Student: Which surface of the target does this minibinder cover? The target is a PKD domain-containing protein from Micrococcales.

Target sequence: MSGQCPDVSGTVNGDGVDIRGTIDLPGSAGTKGAGGRGGSTATPPPPPPPLRDGYGVTVPVTLADLINFKPVAGIDHMEPNGWMVVGLDTNFYATVDSAVQTGLLLNLPASVRFTAERYRWSYGDGSGATRSTRGSSWAASGAGEFDRTPTSHVYRNAGTYTIDLAIEFSAEYQYVGGPWIPVTGTIPVGANRLVATAGDAATVLVGHDCAQRPSGPGC

Starting binder: MSSEKGKILVRYKIIVGDEPKEVFVGRSPEEVIELLKKFAELNEESREELEEAIEKLERGEQPFPRVDIYLLTPDGDKKPSVKRVVYRKR

Folding the sequences together gives this model.
């Protein structure tokens, strides 16, 4: 749960309700919302969401109000795994989980879902990039090895690098029976750290059978 | 070689001890051409040899059964090990 969020706003509304003796159907539907009428005595309606100013004005839910919810950190990946060829693209991409979470939002039952909006990469070579897509493996996208992808990076010097990813998540909440409502702002969450080595490549074309030349190149 | 024909064994190596990190088997000549072009741009020492091989592949020739690629460590180790490879005959 992160309490360090930008300014946010959203609107929260409560409920519907019953009365006594005689009753109906979901919500006395229709017109007062429609349909059902009369006194009811069954289960009382759920309380309305809390009001921020106390005067009956609905105030927005903020990221700070999501104290019981947090995005699941994504996982960053690289191809090749653990190494890079200087001068060629290395494919960095992420996987994210966006399962709906349930819990209490301002003391009422609610669901929250987080959506990854931006992927902020730090490549350890003094550069970084903010991507709008998580990317995918070369195989999943039908690309060749070392092809440029929307999320790839090229290292220019040999060395060992530390790569970090922070994913900015937006949030939506839903009270029981209500719509999904967006919350203003995003929550950054760090993914796993990668440590990998970039090196220069040497290439050998092998034009012989190792059975005939056991000590030849590539054997 | 080939599946039936036209396949070339391409292997990538990062050498830690005697173990390769990634190995690919059986590529079409078109895939090998694109890969070799990328490596020819990187390494001046191999460029002429790789460009000649690319030209042969573009003419439909298969000048070699495989390509071995080594990743040189930052401390300047060159060709840190030679790896035995089982050739596929066509």

Tutor: It covers an exposed strand edge, target D200 to V206, and a neighbouring patch around target W83, L88 and F146. The binder's third strand pairs with that edge through backbone hydrogen bonds, while its helices add side-chain packing. All structures and binding outcomes here are computed, not measured. The starting binder is our first reference.

Student: Would the binder mutant L50→A/K83→E be a stronger or a weaker candidate?

Tutor: Much weaker, by prediction. L50, in the second helix, rests against target T203 and L205, while binder loop residue K83 only grazes target C219. The mutant has no reliable placement on the target. Alanine may be too short to preserve the packing, though the two mutations are not separated.

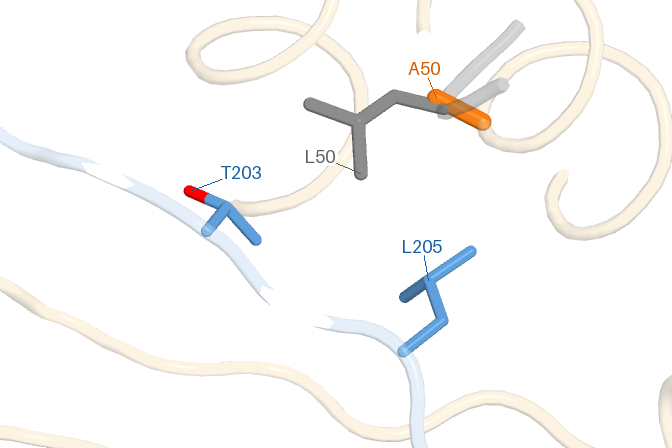
L50→A beside target T203 and L205, overlaid on the reference pose, with the old side chain gray, the new one orange and target residues blue. Here and below, any dashes link polar atoms that lie close in one sampled model; only those that persist from model to model count as bonds in the text.

Student: Is F39→H/F64→L worse at binding than the reference?

Tutor: Yes, it is predicted to be far worse. F39, in the first helix, sits among target L88, F146 and A201, and loop residue F64 meets target L205. No dependable complex emerges. Polar histidine plausibly suits that greasy patch poorly, and the smaller leucine may also cost contact.

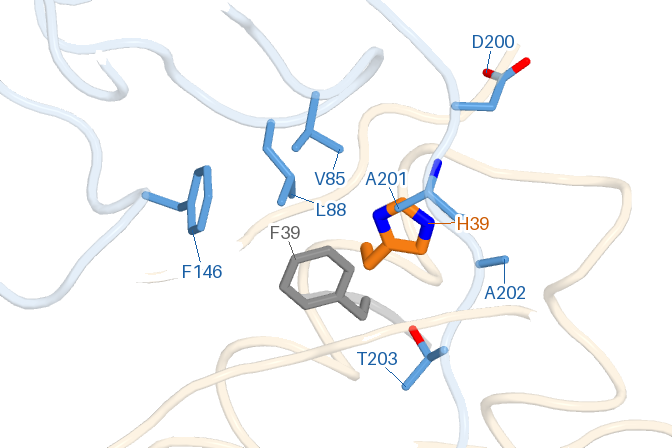
F39→H on the reference pose, near target L88, F146 and A201.

Student: Could R66→D/L71→K/V85→E weaken the interaction?

Tutor: Yes, weakening is expected. In the pairing strand, R66 hydrogen-bonds to target V206 and G218, and L71 lies against target W83, V85 and G199. The binder's own V85 hardly reaches the target. The new pose is uncertain, but lysine would bring charge into a nonpolar site.

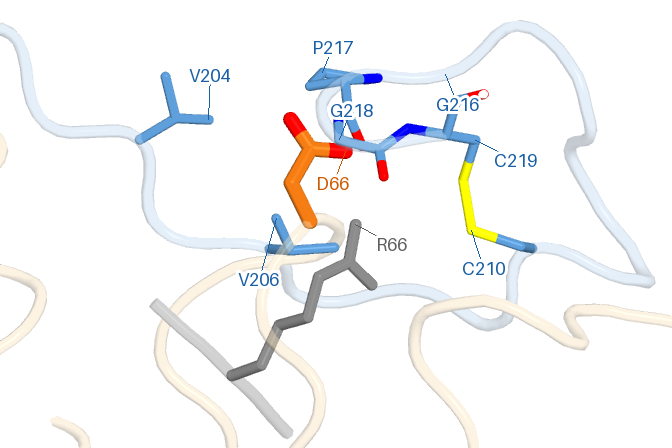
R66→D on the reference pose, near target V206 and G218.

Student: What is the expected outcome of I14→R/K89→H?

Tutor: Greatly diminished binding is predicted. I14, in the first strand, contacts target W83, whereas K89 has no lasting partner. With no trustworthy pose for the mutant, I can only infer that long, charged arginine fits worse than isoleucine.

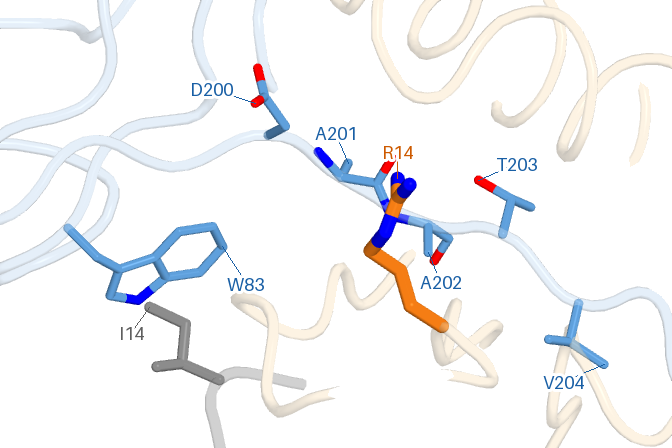
I14→R on the reference pose, with target W83 and D200 to V204.

Student: Tighter or looser binding after S46→H/I69→S?

Tutor: Far looser, as modelled. S46 in the second helix and I69 in the pairing strand only brush the target around T203, and the mutant cannot be placed reliably. Such light contacts don't explain the loss; perhaps I69 supports the binder's own core.

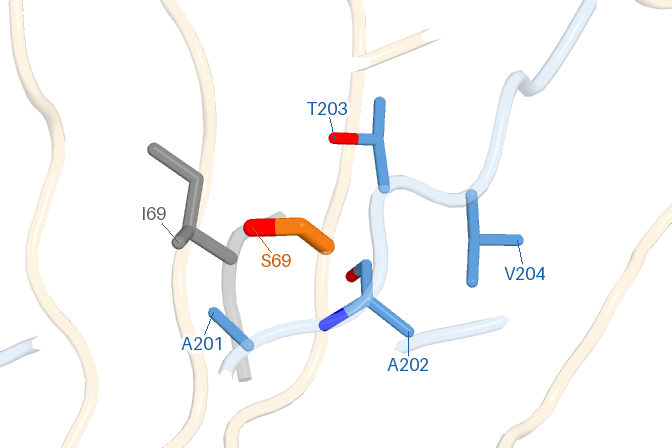
I69→S beside target A201 to V204.

Student: Does F24→L/L71→I/S81→T make a better or a worse binder?

Tutor: A far better one, by prediction, and it becomes the reference with all three mutations. I71 keeps target W83 and G199 and exchanges target V85 for A201. Position 24, in the second strand, gives up target E145, and loop position 81 has no steady contact either way. Elsewhere, binder V16 reaches target T197 and binder L36 reaches target L205. Isoleucine's β-branched shape favors strands and may steady the pairing, but no mutation can be credited alone.

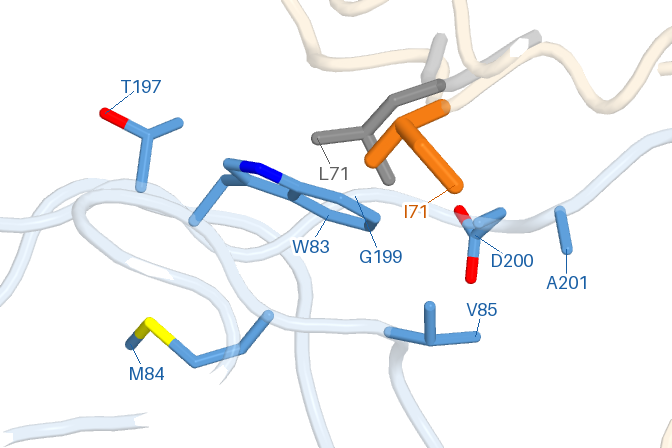
L71→I among target W83, V85, G199 and A201.

Student: Would P20→E/P65→D be a stronger or a weaker candidate?

Tutor: Stronger, the prediction suggests, so both mutations join the reference. D65 retains proline's contact with target G207 and adds a backbone hydrogen bond to target V206. Proline has no backbone NH, so replacing it may extend the strand pairing. Binder I71 also picks up target V85, while binder L36 loses its packing. Position 20 stays off the interface.

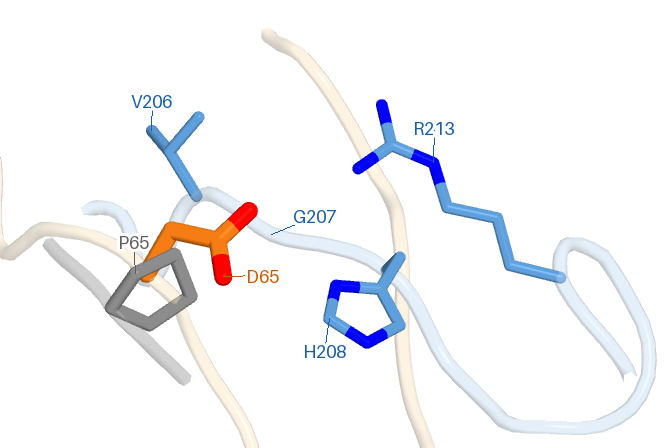
P65→D beside target V206, G207 and H208.

Student: Is R66→M/Y70→I/K89→M worse than this reference?

Tutor: Yes, its computed binding is worse. The backbone bond at 66 moves from target V206 to G207. I70 keeps its backbone bond to target A202 and adds T203, but lacks tyrosine's packing against target V204. Position 89 loses only a faint contact. Binder E49, L50 and F64 all leave target L205, suggesting that altered pairing disturbs the packing nearby.

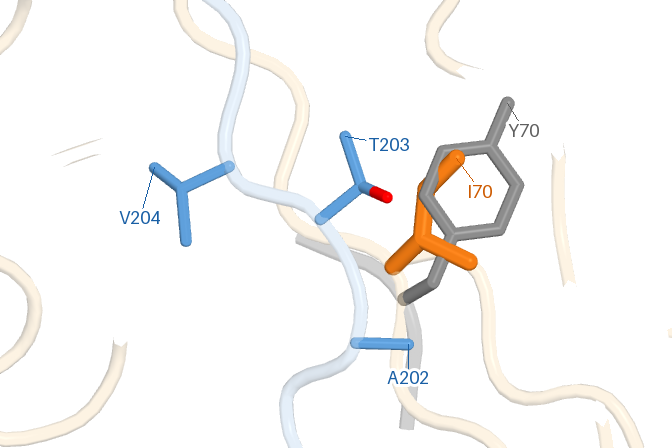
Y70→I beside target A202, T203 and V204.

Student: Could K38→Q/F64→W/L72→A weaken the interaction?

Tutor: Yes, severely, according to the prediction. K38, in the first helix, lies along target L88 and F146, bonds to the target E145 backbone and forms a salt bridge with target D147. F64 covers target L205, and L72 pairs with target D200. No convincing pose remains. Neutral glutamine cannot make that salt bridge, though tryptophan's bulk could matter too.

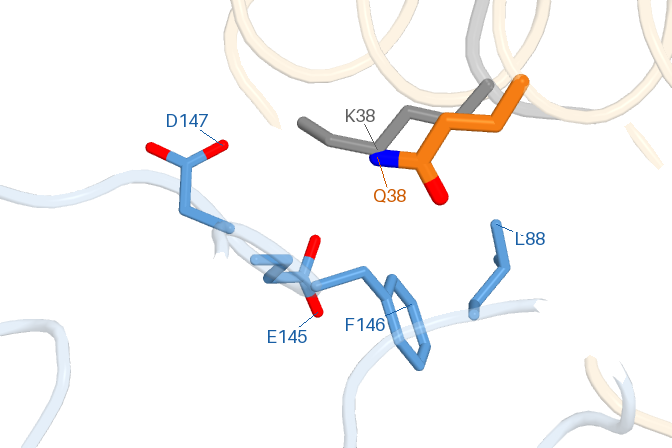
K38→Q on the reference pose, near target L88, E145, F146 and D147.

Student: What should we expect from Y12→V/D68→L?

Tutor: Diminished binding, as modelled. Y12, in the first strand, touches target W83 and F146 and hydrogen-bonds to target E145; valine retains only W83. L68 preserves the backbone bond to target V204 but loses aspartate's contact with target V206. Tyrosine's reach and hydroxyl are probably missed.

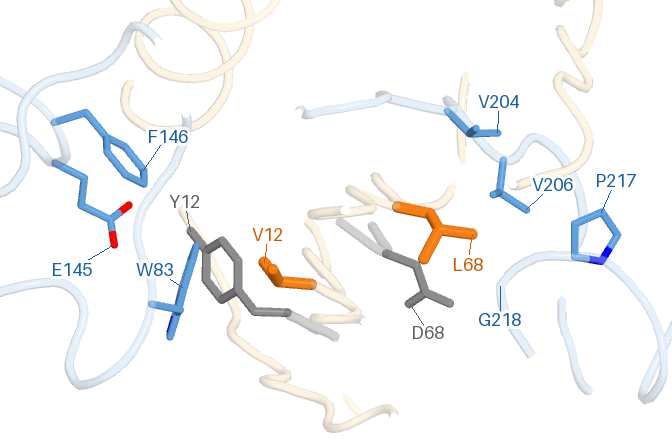
Y12→V/D68→L with target W83, E145, F146, V204 and V206.

Student: Tighter or looser after R66→P/I71→A?

Tutor: Much looser in the prediction, with no well-defined complex. R66 pairs with target V206, and proline could disrupt that strand geometry. Alanine would leave largely empty the space I71 fills among target W83, V85, G199 and A201. Either could account for the loss.

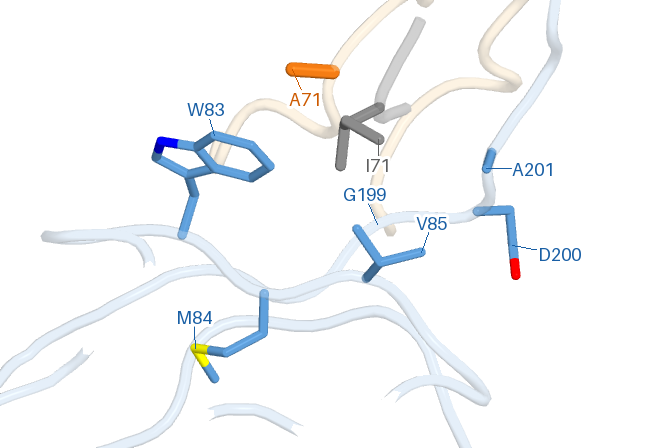
I71→A on the reference pose, among target W83, V85, G199 and A201.

Student: Does F64→W/D65→M/V86→F give a better or a worse binder?

Tutor: A far worse one is predicted, and the binder shifts on the target. Position 64 moves from target L205 to G218. M65 takes up L205 but lacks the backbone bond to target V206, and loop position 86 loses its slight touch there. Binder Y12 also leaves target W83 and F146. The larger side chains may favor a different, poorer seating.

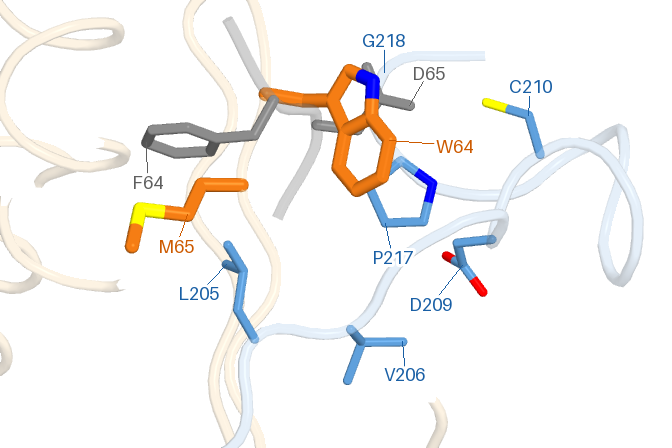
F64→W/D65→M near target L205, V206 and G218, with the old binder overlaid on the new pose.

Student: Would L50→I/D68→N/I71→Q be stronger or weaker?

Tutor: Much weaker, as computed, again with a shifted pose. I50 now only skims target T203 and L205. N68 keeps its bond to target V204 but loses V206. Q71 gains a hydrogen bond to the target M84 backbone while losing target V85 and A201. That polar bond apparently cannot repay the lost packing.

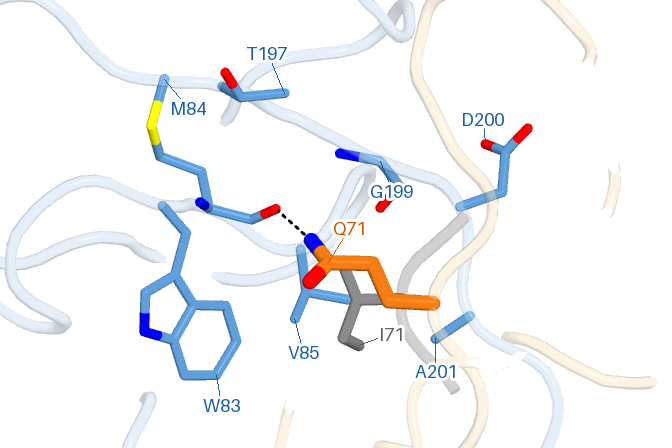
I71→Q among target W83, M84, V85 and G199.

Student: Is F39→M/T73→V/D75→E worse than the reference?

Tutor: No, their predicted binding is comparable, and the reference stays unchanged. M39 touches the target more lightly than phenylalanine does. V73, in the pairing strand, keeps threonine's packing with target G159, T197 and A198 but loses its hydrogen bond to A198. Loop position 75 remains out of contact. Methionine's nonpolar character and valine's threonine-like shape may preserve enough.

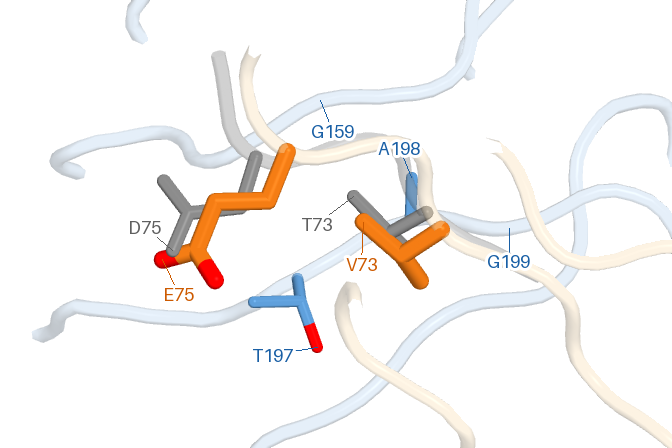
T73→V/D75→E with target G159, T197 and A198.

Student: Could D65→T/V67→E/R88→L weaken the interaction?

Tutor: Yes, a large loss is expected, with no reliable pose. D65 pairs with target V206, V67 rests on target L205, and binder loop residue R88 meets target G207 and H208. Glutamate beside hydrophobic L205 is a plausible cause, though it is not isolated.

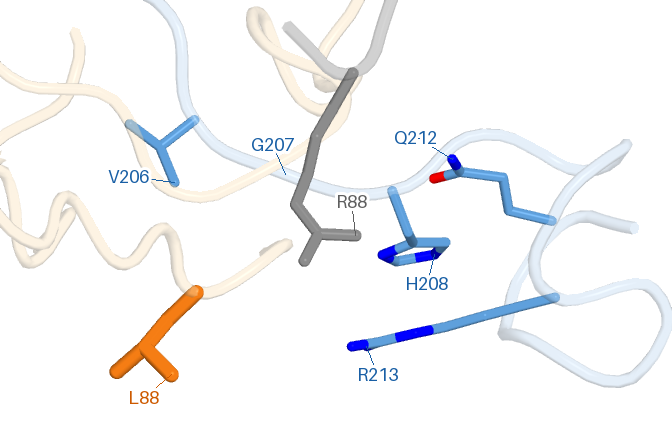
R88→L on the reference pose, near target G207 and H208.

Student: What is the expected outcome of L36→W/K38→N/R88→L?

Tutor: Sharply diminished binding is predicted, and the mutant's placement is unclear. L36, in the first helix, only just reaches target T203 and L205, yet tryptophan might crowd its surroundings. Asparagine cannot reproduce K38's salt bridge to target D147, and binder R88's contacts with target G207 and H208 may suffer too.

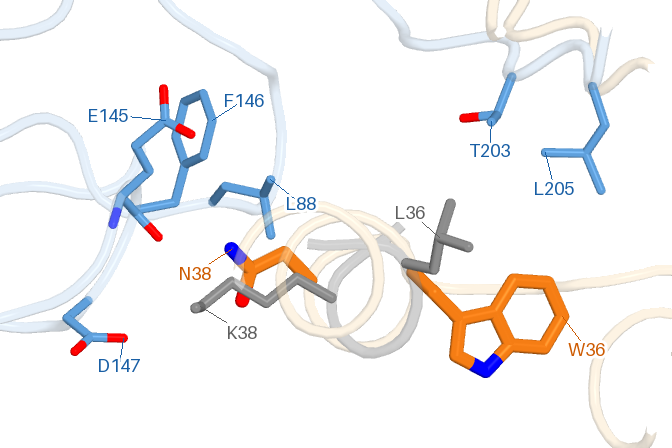
L36→W/K38→N on the reference pose, with target F146, D147, T203 and L205.

Student: Which design is best overall?

Tutor: The one carrying P20→E/F24→L/P65→D/L71→I/S81→T. It is predicted to bind far better than the start, with a confidently modelled interface.

Final binder: MSSEKGKILVRYKIIVGDEEKEVLVGRSPEEVIELLKKFAELNEESREELEEAIEKLERGEQPFDRVDIYILTPDGDKKPTVKRVVYRKR

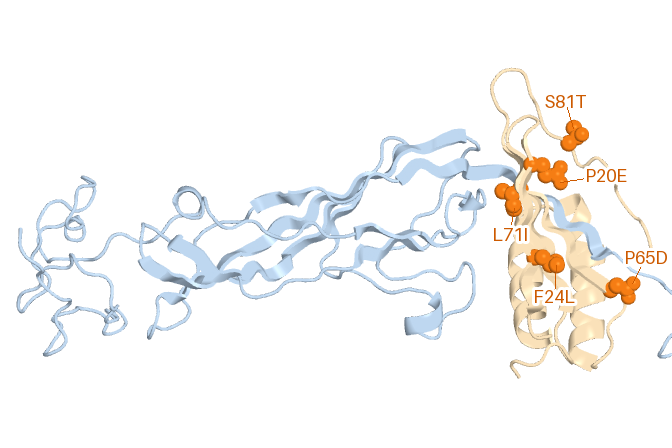
The final complex, with the target pale blue, the binder pale orange and side chains that differ from the start as orange spheres.

Student: What does this target want from a binder?

Tutor: The predictions favor a binder strand, positions 65 to 72, whose backbone pairs along target D200 to V206, without proline at 65 or 66. Beside it, they favor hydrophobic packing in two places. Binder I71, I14 and Y12 cover target W83, while binder L50, F64 and V67 surround target L205. Binder Y70 adds a ring against target V204.

At the patch around target L88 and F146, they favor a sizeable nonpolar residue at binder position 39, either phenylalanine or methionine. The acidic rim suits positive partners: binder K38 bridges to target D147, and binder R27 to target E145.

They disfavor charged or polar residues at binder 14, 39, 67 and 71, smaller side chains at 12, 50, 69 and 71, tryptophan at 36 or 64, and loss of the charge at 38. Every mutant combines mutations, so these single-position preferences remain inferences.